# Side-chain replacements in a nanobody against an AbiEi antitoxin

The binder covers a surface of helices, loops and short strands, mostly in the N-terminal half of its target, a Bacteroidota AbiEi antitoxin and transcriptional regulator. All structures and binding outcomes here are computed, not measured.

Target: MILPFQSQPISHQVLMSLLKDYKRPNDKINELVKDDKLIPLKRGVYIWNSAQQPENFTIANALYGPSYISVESALSFHSIIPEQVFGITSMTTKQSKVFDNRICRFEYKHLTTPYFSFGIKQEKLREDQFALVACSEKALFDKIITTSGILFRSEQAASEFLLENMRMDEEQLKSFDIEMMQSWIIDAPKKESLSFTIKAIEKL

Starting nanobody: QVQLQESGGGLVQPGGSLRLSCAASGDIFFYYELGWYRQSPGKQRELVATINYAGLIFHVYSVKGRFTISRENAKNAWYLQMNSLKPEDTGVYYCHALDDDDEDSWGQGTQVTVSS

Co-folded model of the target and the binder:
Amino acid sequence: MILPFQSQPISHQVLMSLLKDYKRPNDKINELVKDDKLIPLKRGVYIWNSAQQPENFTIANALYGPSYISVESALSFHSIIPEQVFGITSMTTKQSKVFDNRICRFEYKHLTTPYFSFGIKQEKLREDQFALVACSEKALFDKIITTSGILFRSEQAASEFLLENMRMDEEQLKSFDIEMMQSWIIDAPKKESLSFTIKAIEKL
Amino acid sequence: QVQLQESGGGLVQPGGSLRLSCAASGDIFFYYELGWYRQSPGKQRELVATINYAGLIFHVYSVKGRFTISRENAKNAWYLQMNSLKPEDTGVYYCHALDDDDEDSWGQGTQVTVSS
Repeated sequence: MILPFQSQPISHQVLMSLLKDYKRPNDKINELVKDDKLIPLKRGVYIWNSAQQPENFTIANALYGPSYISVESALSFHSIIPEQVFGITSMTTKQSKVFDNRICRFEYKHLTTPYFSFGIKQEKLREDQFALVACSEKALFDKIITTSGILFRSEQAASEFLLENMRMDEEQLKSFDIEMMQSWIIDAPKKESLSFTIKAIEKL
Repeated sequence: QVQLQESGGGLVQPGGSLRLSCAASGDIFFYYELGWYRQSPGKQRELVATINYAGLIFHVYSVKGRFTISRENAKNAWYLQMNSLKPEDTGVYYCHALDDDDEDSWGQGTQVTVSS
């Protein structure tokens, strides 16, 4: 039987444990990579080259963390915006970084605690596949915070961003948890812009 | 530097169950990977199970279906539920944490003995 983790990203340490019966497990890893049976995503993180490849969000969490999927990737996942998104963007407490590998482009943007820790959910993507993903409210805030040049000085500017630029689903915006969003602002950058965003949502 | 302490080991009959707990002295939310290892008499320490910060779980083949790793961030703890225990599961079980700077922390170990 082939190893039971064909649908999961694998750390080097886990892979060494799986190959412990080989005299030189690192040589076996190199052989598997050379034979295109194992795909290195970065040093120390691999996936099997198989038909049951892990979900890209699950890969993103394993590739560079702690992290969670956010901004357009999470907004699209929650159907808040109409566009499909092909690159994957995550927030992290680590230094911002980009991995452009054979699977896709993975981007990580830095946030500090305590704000980083808010609004993160474990999402089930399919059987035995999970990822940490921002809830819709956090994904929106993260988009405003991490995008250079986005500053709102009025409710009208925030409304135009939500409805015209991002083309967000109005009915879903109406369901946003305003009290939860308010509770995050004290620890967040761009407080005025976030406040105008809440006011724009309240008027929908 | 987090400090780890295992509990829940003991003597159990074959087919029985034990639940191991690892208590951490600090916030485990930011730890990249948490795990359980064991060392059987006369053997090297081996990986048993891992769970990462996102909930990705690995169990070695010999325990799959019998052991379950889980975590409780609010309690700064993680667990190994061990069912259908066999004599070959006998050993010292260690909890392990890998932080976001790839620094290891280890517990002192707890003895699990499966014998009639």

Numbering is sequential along each chain, not by an antibody scheme. Initially, binder L47 and F58 cover a hydrophobic patch around target V14, while binder F30, Y32 and Y53 gather near target G65 and P66. Each step modifies the reference, meaning the best design so far.

## Step 1: F29S

Binder F29, in CDR1, only grazes target S117. With F29S, predicted binding improves greatly, and this becomes the reference.

Serine itself merely brushes target G65 and P66, but the binder settles differently. Its F30 leaves target P66 and F116 for K94, adding a backbone hydrogen bond, and its Y32 trades a hydrogen bond to target A62 for contact with K42. Removing the ring probably permits a better overall fit.

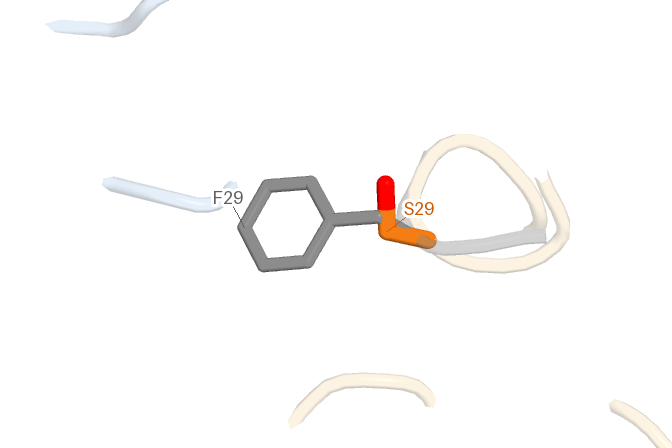
F29S, with the old binder overlaid on the new pose and no target residue near enough to draw; close-ups show old side chains gray, new ones orange and target residues blue. Only one of the repeated predictions is pictured each time, with dashes for its possible hydrogen bonds; only those that persist from model to model count as bonds in the text.

## Step 2: Y32L+I57K

Binder Y32 (CDR1) rests against target K42 and V45, and I57 (CDR2) lightly touches target F5. Together, the replacements reduce predicted binding, so neither is kept.

L32 lies against target G65 and P66, and the K57 backbone hydrogen-bonds to target Q8. The binder moves, returning F30 from target K94 to P66 and F116. Leucine may be too short to stand in for tyrosine, but the two effects cannot be separated.

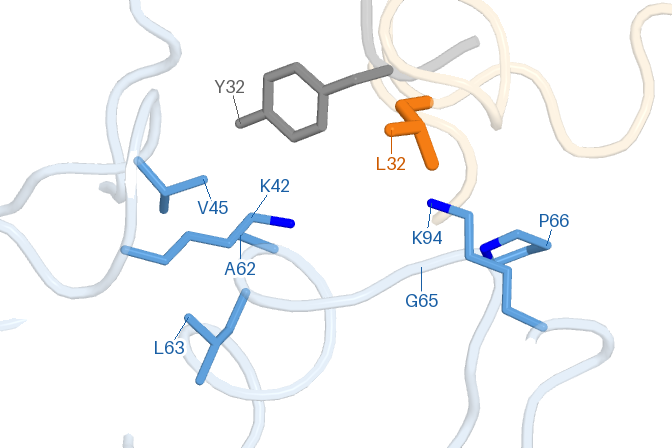
Y32L with target K42, V45, A62, L63, G65, P66 and K94.

## Step 3: L98E

Binder L98, in CDR3, makes marginal contact with target Q13. Carrying L98E, the binder is expected to attach less firmly, and leucine stays.

Glutamate is equally distant, while binder F30 loses its hydrogen bond to target K94 and Y32 leaves target K42. An unpaired charge may unsettle the neighboring loops.

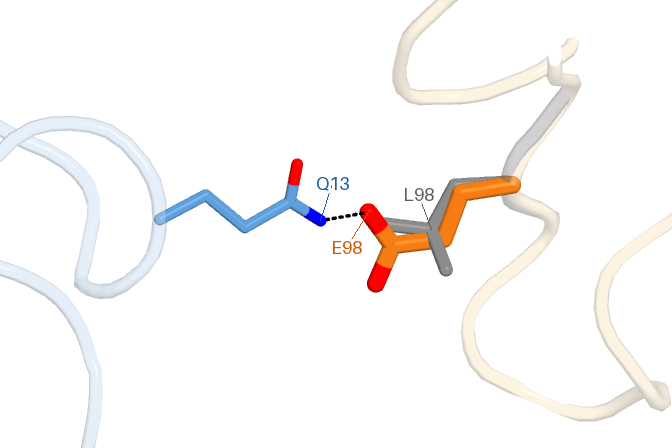
L98E near target Q13, with the old binder overlaid on the new pose.

## Step 4: Y53F+A54N

In CDR2, Y53 lies along target A62 to G65 and hydrogen-bonds to the backbone from N61 to G65; A54 has no stable contact. The double mutant is predicted to be affinity-enhancing and becomes the reference.

F53 keeps the ring contacts without the hydrogen bonds, and N54 skims target N61 and A62. The hydroxyl may not have repaid the cost of its burial, although neither replacement is tested alone.

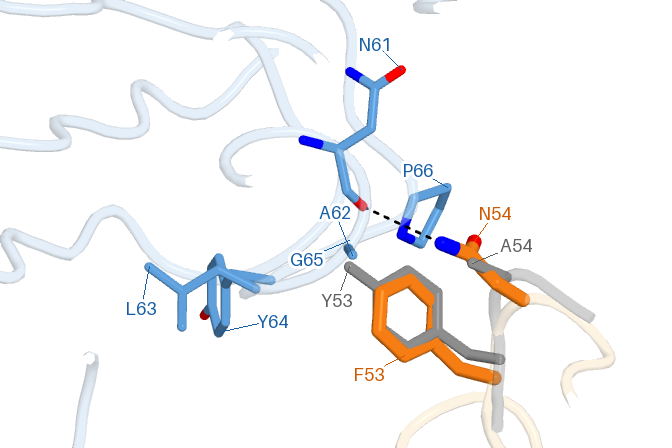
Y53F+A54N beside target N61 to P66.

## Step 5: L56S+D100S

Binder L56 (CDR2) sits against target F5 and Q8. D100 (CDR3) forms salt bridges with target K42 and K94 and contacts Y64. This change hurts predicted binding severely and is discarded.

S56 retains only glancing contacts. S100 hydrogen-bonds to target K42 and G65 but cannot form salt bridges, and the binder shifts. Lost charge pairing and lost hydrophobic contact could both contribute.

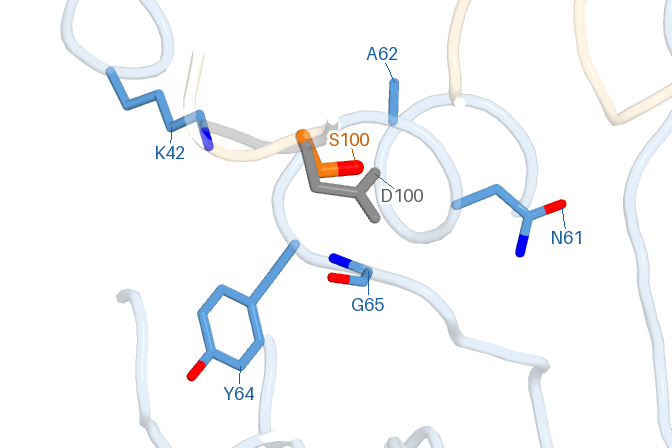
D100S with target K42, N61, A62, Y64 and G65, the old binder overlaid on the new pose.

## Step 6: E33F

Binder E33, in CDR1, hydrogen-bonds to target S11. With E33F, modelled binding deteriorates sharply, and glutamate is retained.

The ring touches S11 but cannot replace that bond. Its bulk probably displaces the binder, whose F30 leaves target K94 and whose Y32 leaves target K42 and V45.

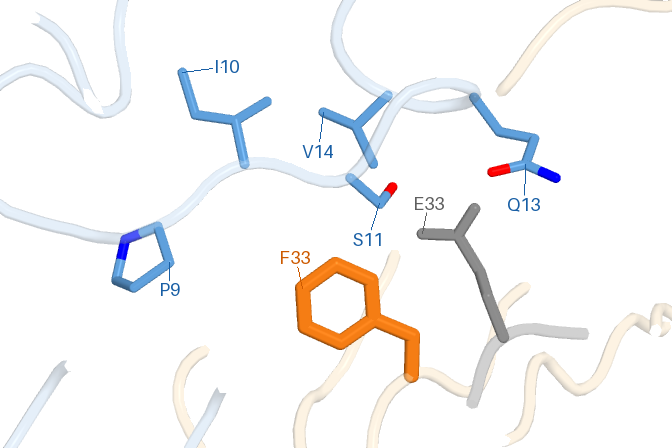
E33F with target P9, I10, S11, Q13 and V14.

## Step 7: F30D

Binder F30 lies against target K94 and hydrogen-bonds to it through its own backbone. F30D reduces predicted binding, leaving the reference unchanged.

Aspartate contacts target P66 and K94, but the hydrogen bond disappears and no salt bridge forms. The lysine's hydrocarbon stem seems to suit a ring better than a short acid.

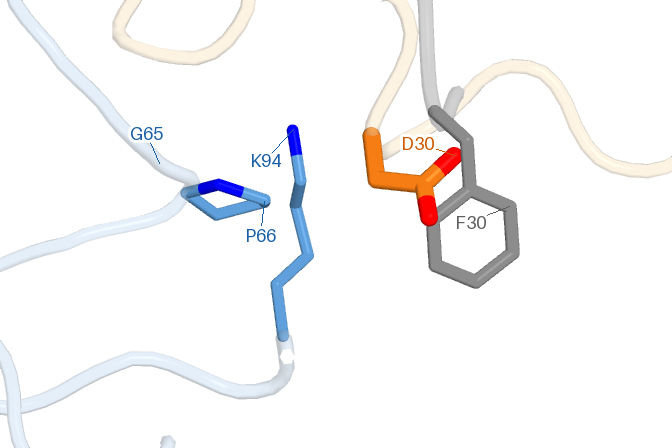
F30D with target G65, P66 and K94.

## Step 8: F30Y

F30Y adds a hydroxyl to the same ring beside target K94. The binder is expected to attach about as firmly, and F30 remains.

Tyrosine preserves both interactions with K94 and also reaches target P66, consistent with either aromatic serving here.

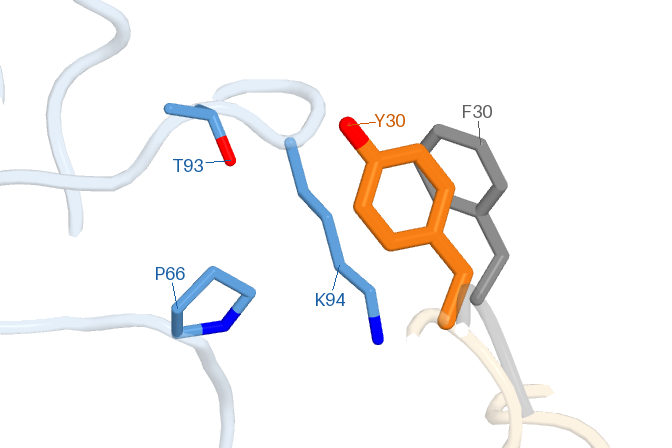
F30Y with target P66, T93 and K94.

## Step 9: D102G

Binder D102, in CDR3, lies against target R43 in a salt bridge. D102G is classed as roughly neutral for predicted affinity and is not adopted.

Glycine scarcely reaches R43, while binder Y37 gains contact with target Q13. The bridge may be worth little, as is common for solvent-exposed pairs, or the new contact may compensate.

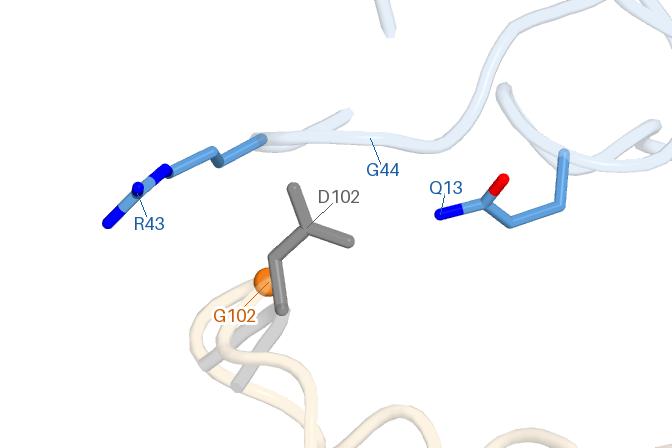
D102G with target Q13, R43 and G44.

## Step 10: F53V

Binder F53 spans target A62 to G65. The F53V change hurts computed binding badly and is dropped.

Valine reaches only target G65 and P66, and binder Y32 loses target K42. A short, branched side chain apparently cannot cover this stretch as a flat ring does.

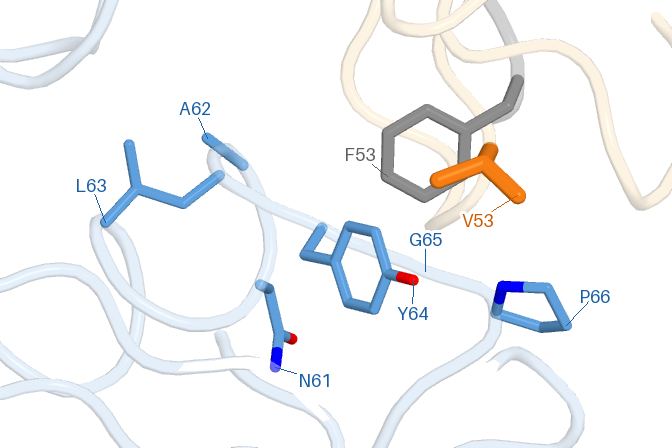
F53V beside target N61 to P66.

## Step 11: D100P

Binder D100 pairs with target K42 and K94 and touches Y64. With D100P, predicted binding deteriorates greatly, so aspartate stays.

Proline contacts target K42 and its backbone hydrogen-bonds to R43, but both salt bridges vanish, and binder F53 loses target L63 and Y64. The missing charge is a likely cause, perhaps compounded by a stiffer loop.

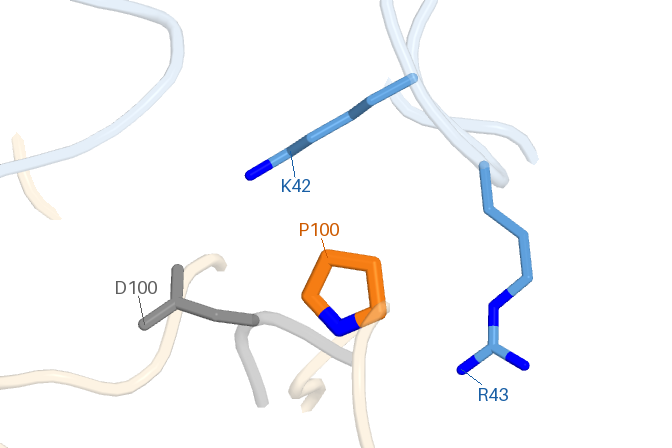
D100P with target K42 and R43, the old binder overlaid on the new pose.

## Step 12: D100E

D100E lengthens the acid paired with target K42 and K94. It lowers predicted binding, less drastically than proline, and is not kept.

Both salt bridges and the target Y64 contact survive, so the contacts do not explain the decline. The extra length may fit less well.

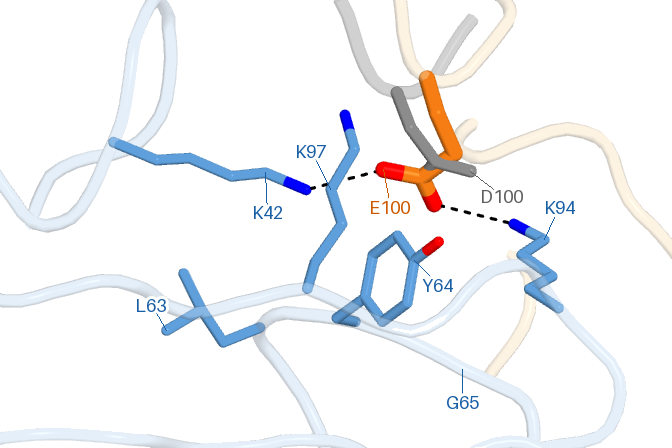
D100E with target K42, L63, Y64, G65, K94 and K97.

## Step 13: L56S+D100N

These replacements again affect binder L56, against target F5 and Q8, and D100, between the target lysines. Carrying both, the binder is predicted to attach far less firmly, and the reference stands.

S56 only brushes Q8. N100 hydrogen-bonds to target K42, N61 and A62, but the salt bridges are gone and the binder shifts much as in step 5. Aspartate's shape without its charge seems insufficient, though L56S may share responsibility.

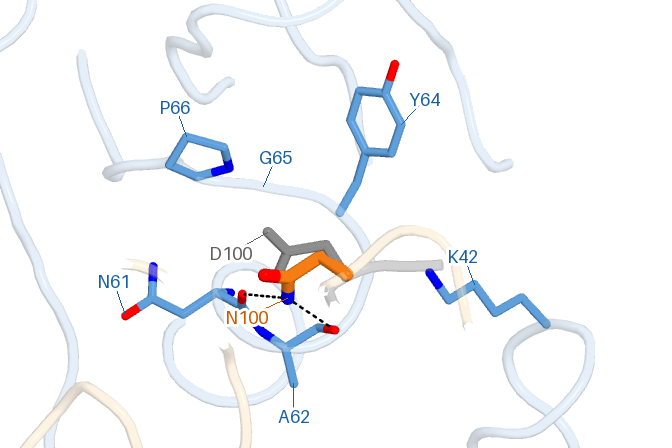
D100N with target K42, N61, A62, Y64, G65 and P66, the old binder overlaid on the new pose.

## Step 14: N54A+L56R

Binder N54 skims target N61 and A62, while L56 contacts target F5 and Q8. The mutant is predicted to be about affinity-neutral and is not carried forward.

A54 has no stable contact, and R56 keeps Q8 but loses F5. Unless the effects cancel, neither asparagine nor leucine is essential, hinting that F53 supplied the gain in step 4.

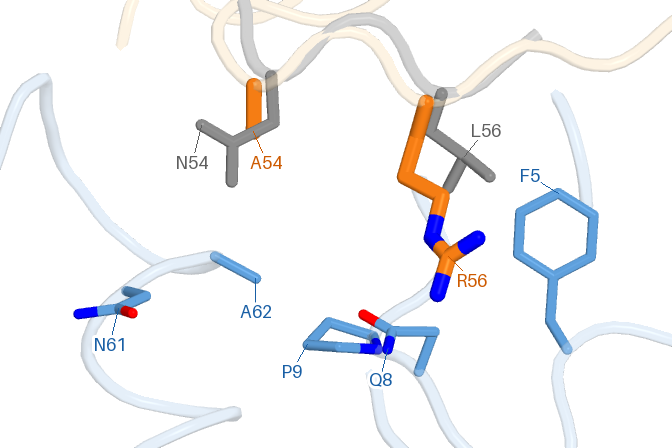
N54A+L56R with target F5, Q8, P9, N61 and A62.

## Step 15: F53G

F53G removes the binder ring that covers target A62 to G65. The change hurts predicted binding, and phenylalanine is retained.

Glycine makes no lasting target contact, again suggesting that the ring matters. The contacts do not explain why valine fares worse still.

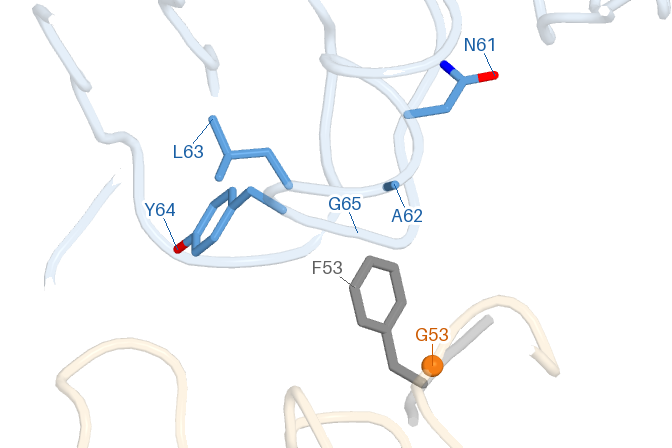
F53G beside target N61 to G65.

## Final design and target preferences

The best design is F29S+Y53F+A54N, with a confidently modelled interface and far better predicted binding than the start.

Final nanobody: QVQLQESGGGLVQPGGSLRLSCAASGDISFYYELGWYRQSPGKQRELVATINFNGLIFHVYSVKGRFTISRENAKNAWYLQMNSLKPEDTGVYYCHALDDDDEDSWGQGTQVTVSS

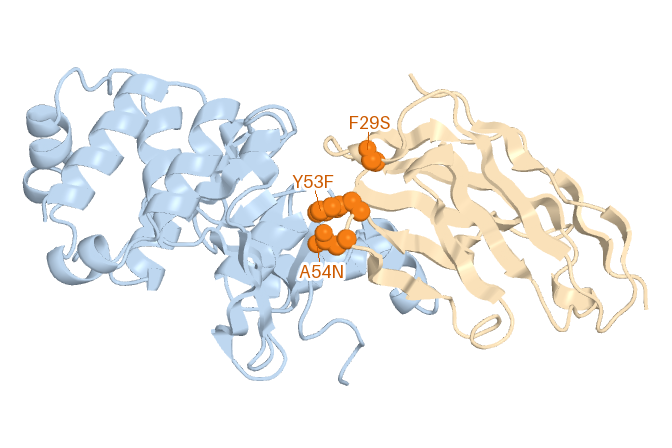
The final complex, with the target pale blue, the binder pale orange and side chains that differ from the start as orange spheres.

The predictions favor aromatic rings at binder position 53, along target A62 to G65, and position 30, against target K94. They favor aspartate at 100 to pair with target K42 and K94, glutamate at 33 for target S11, and serine over phenylalanine at 29. Binder Y32 against target K42 and V45, L47 and F58 around target V14, and D101 paired with target K97 also form the interface, but none is tested alone. Positions 54, 56 and 102 appear more tolerant, although serine at 56 occurs only in poorly performing pairs.

The predictions argue against small side chains at 53, a bulky ring at 33, acids at 30 or 98, and lengthening or neutralizing the acid at 100.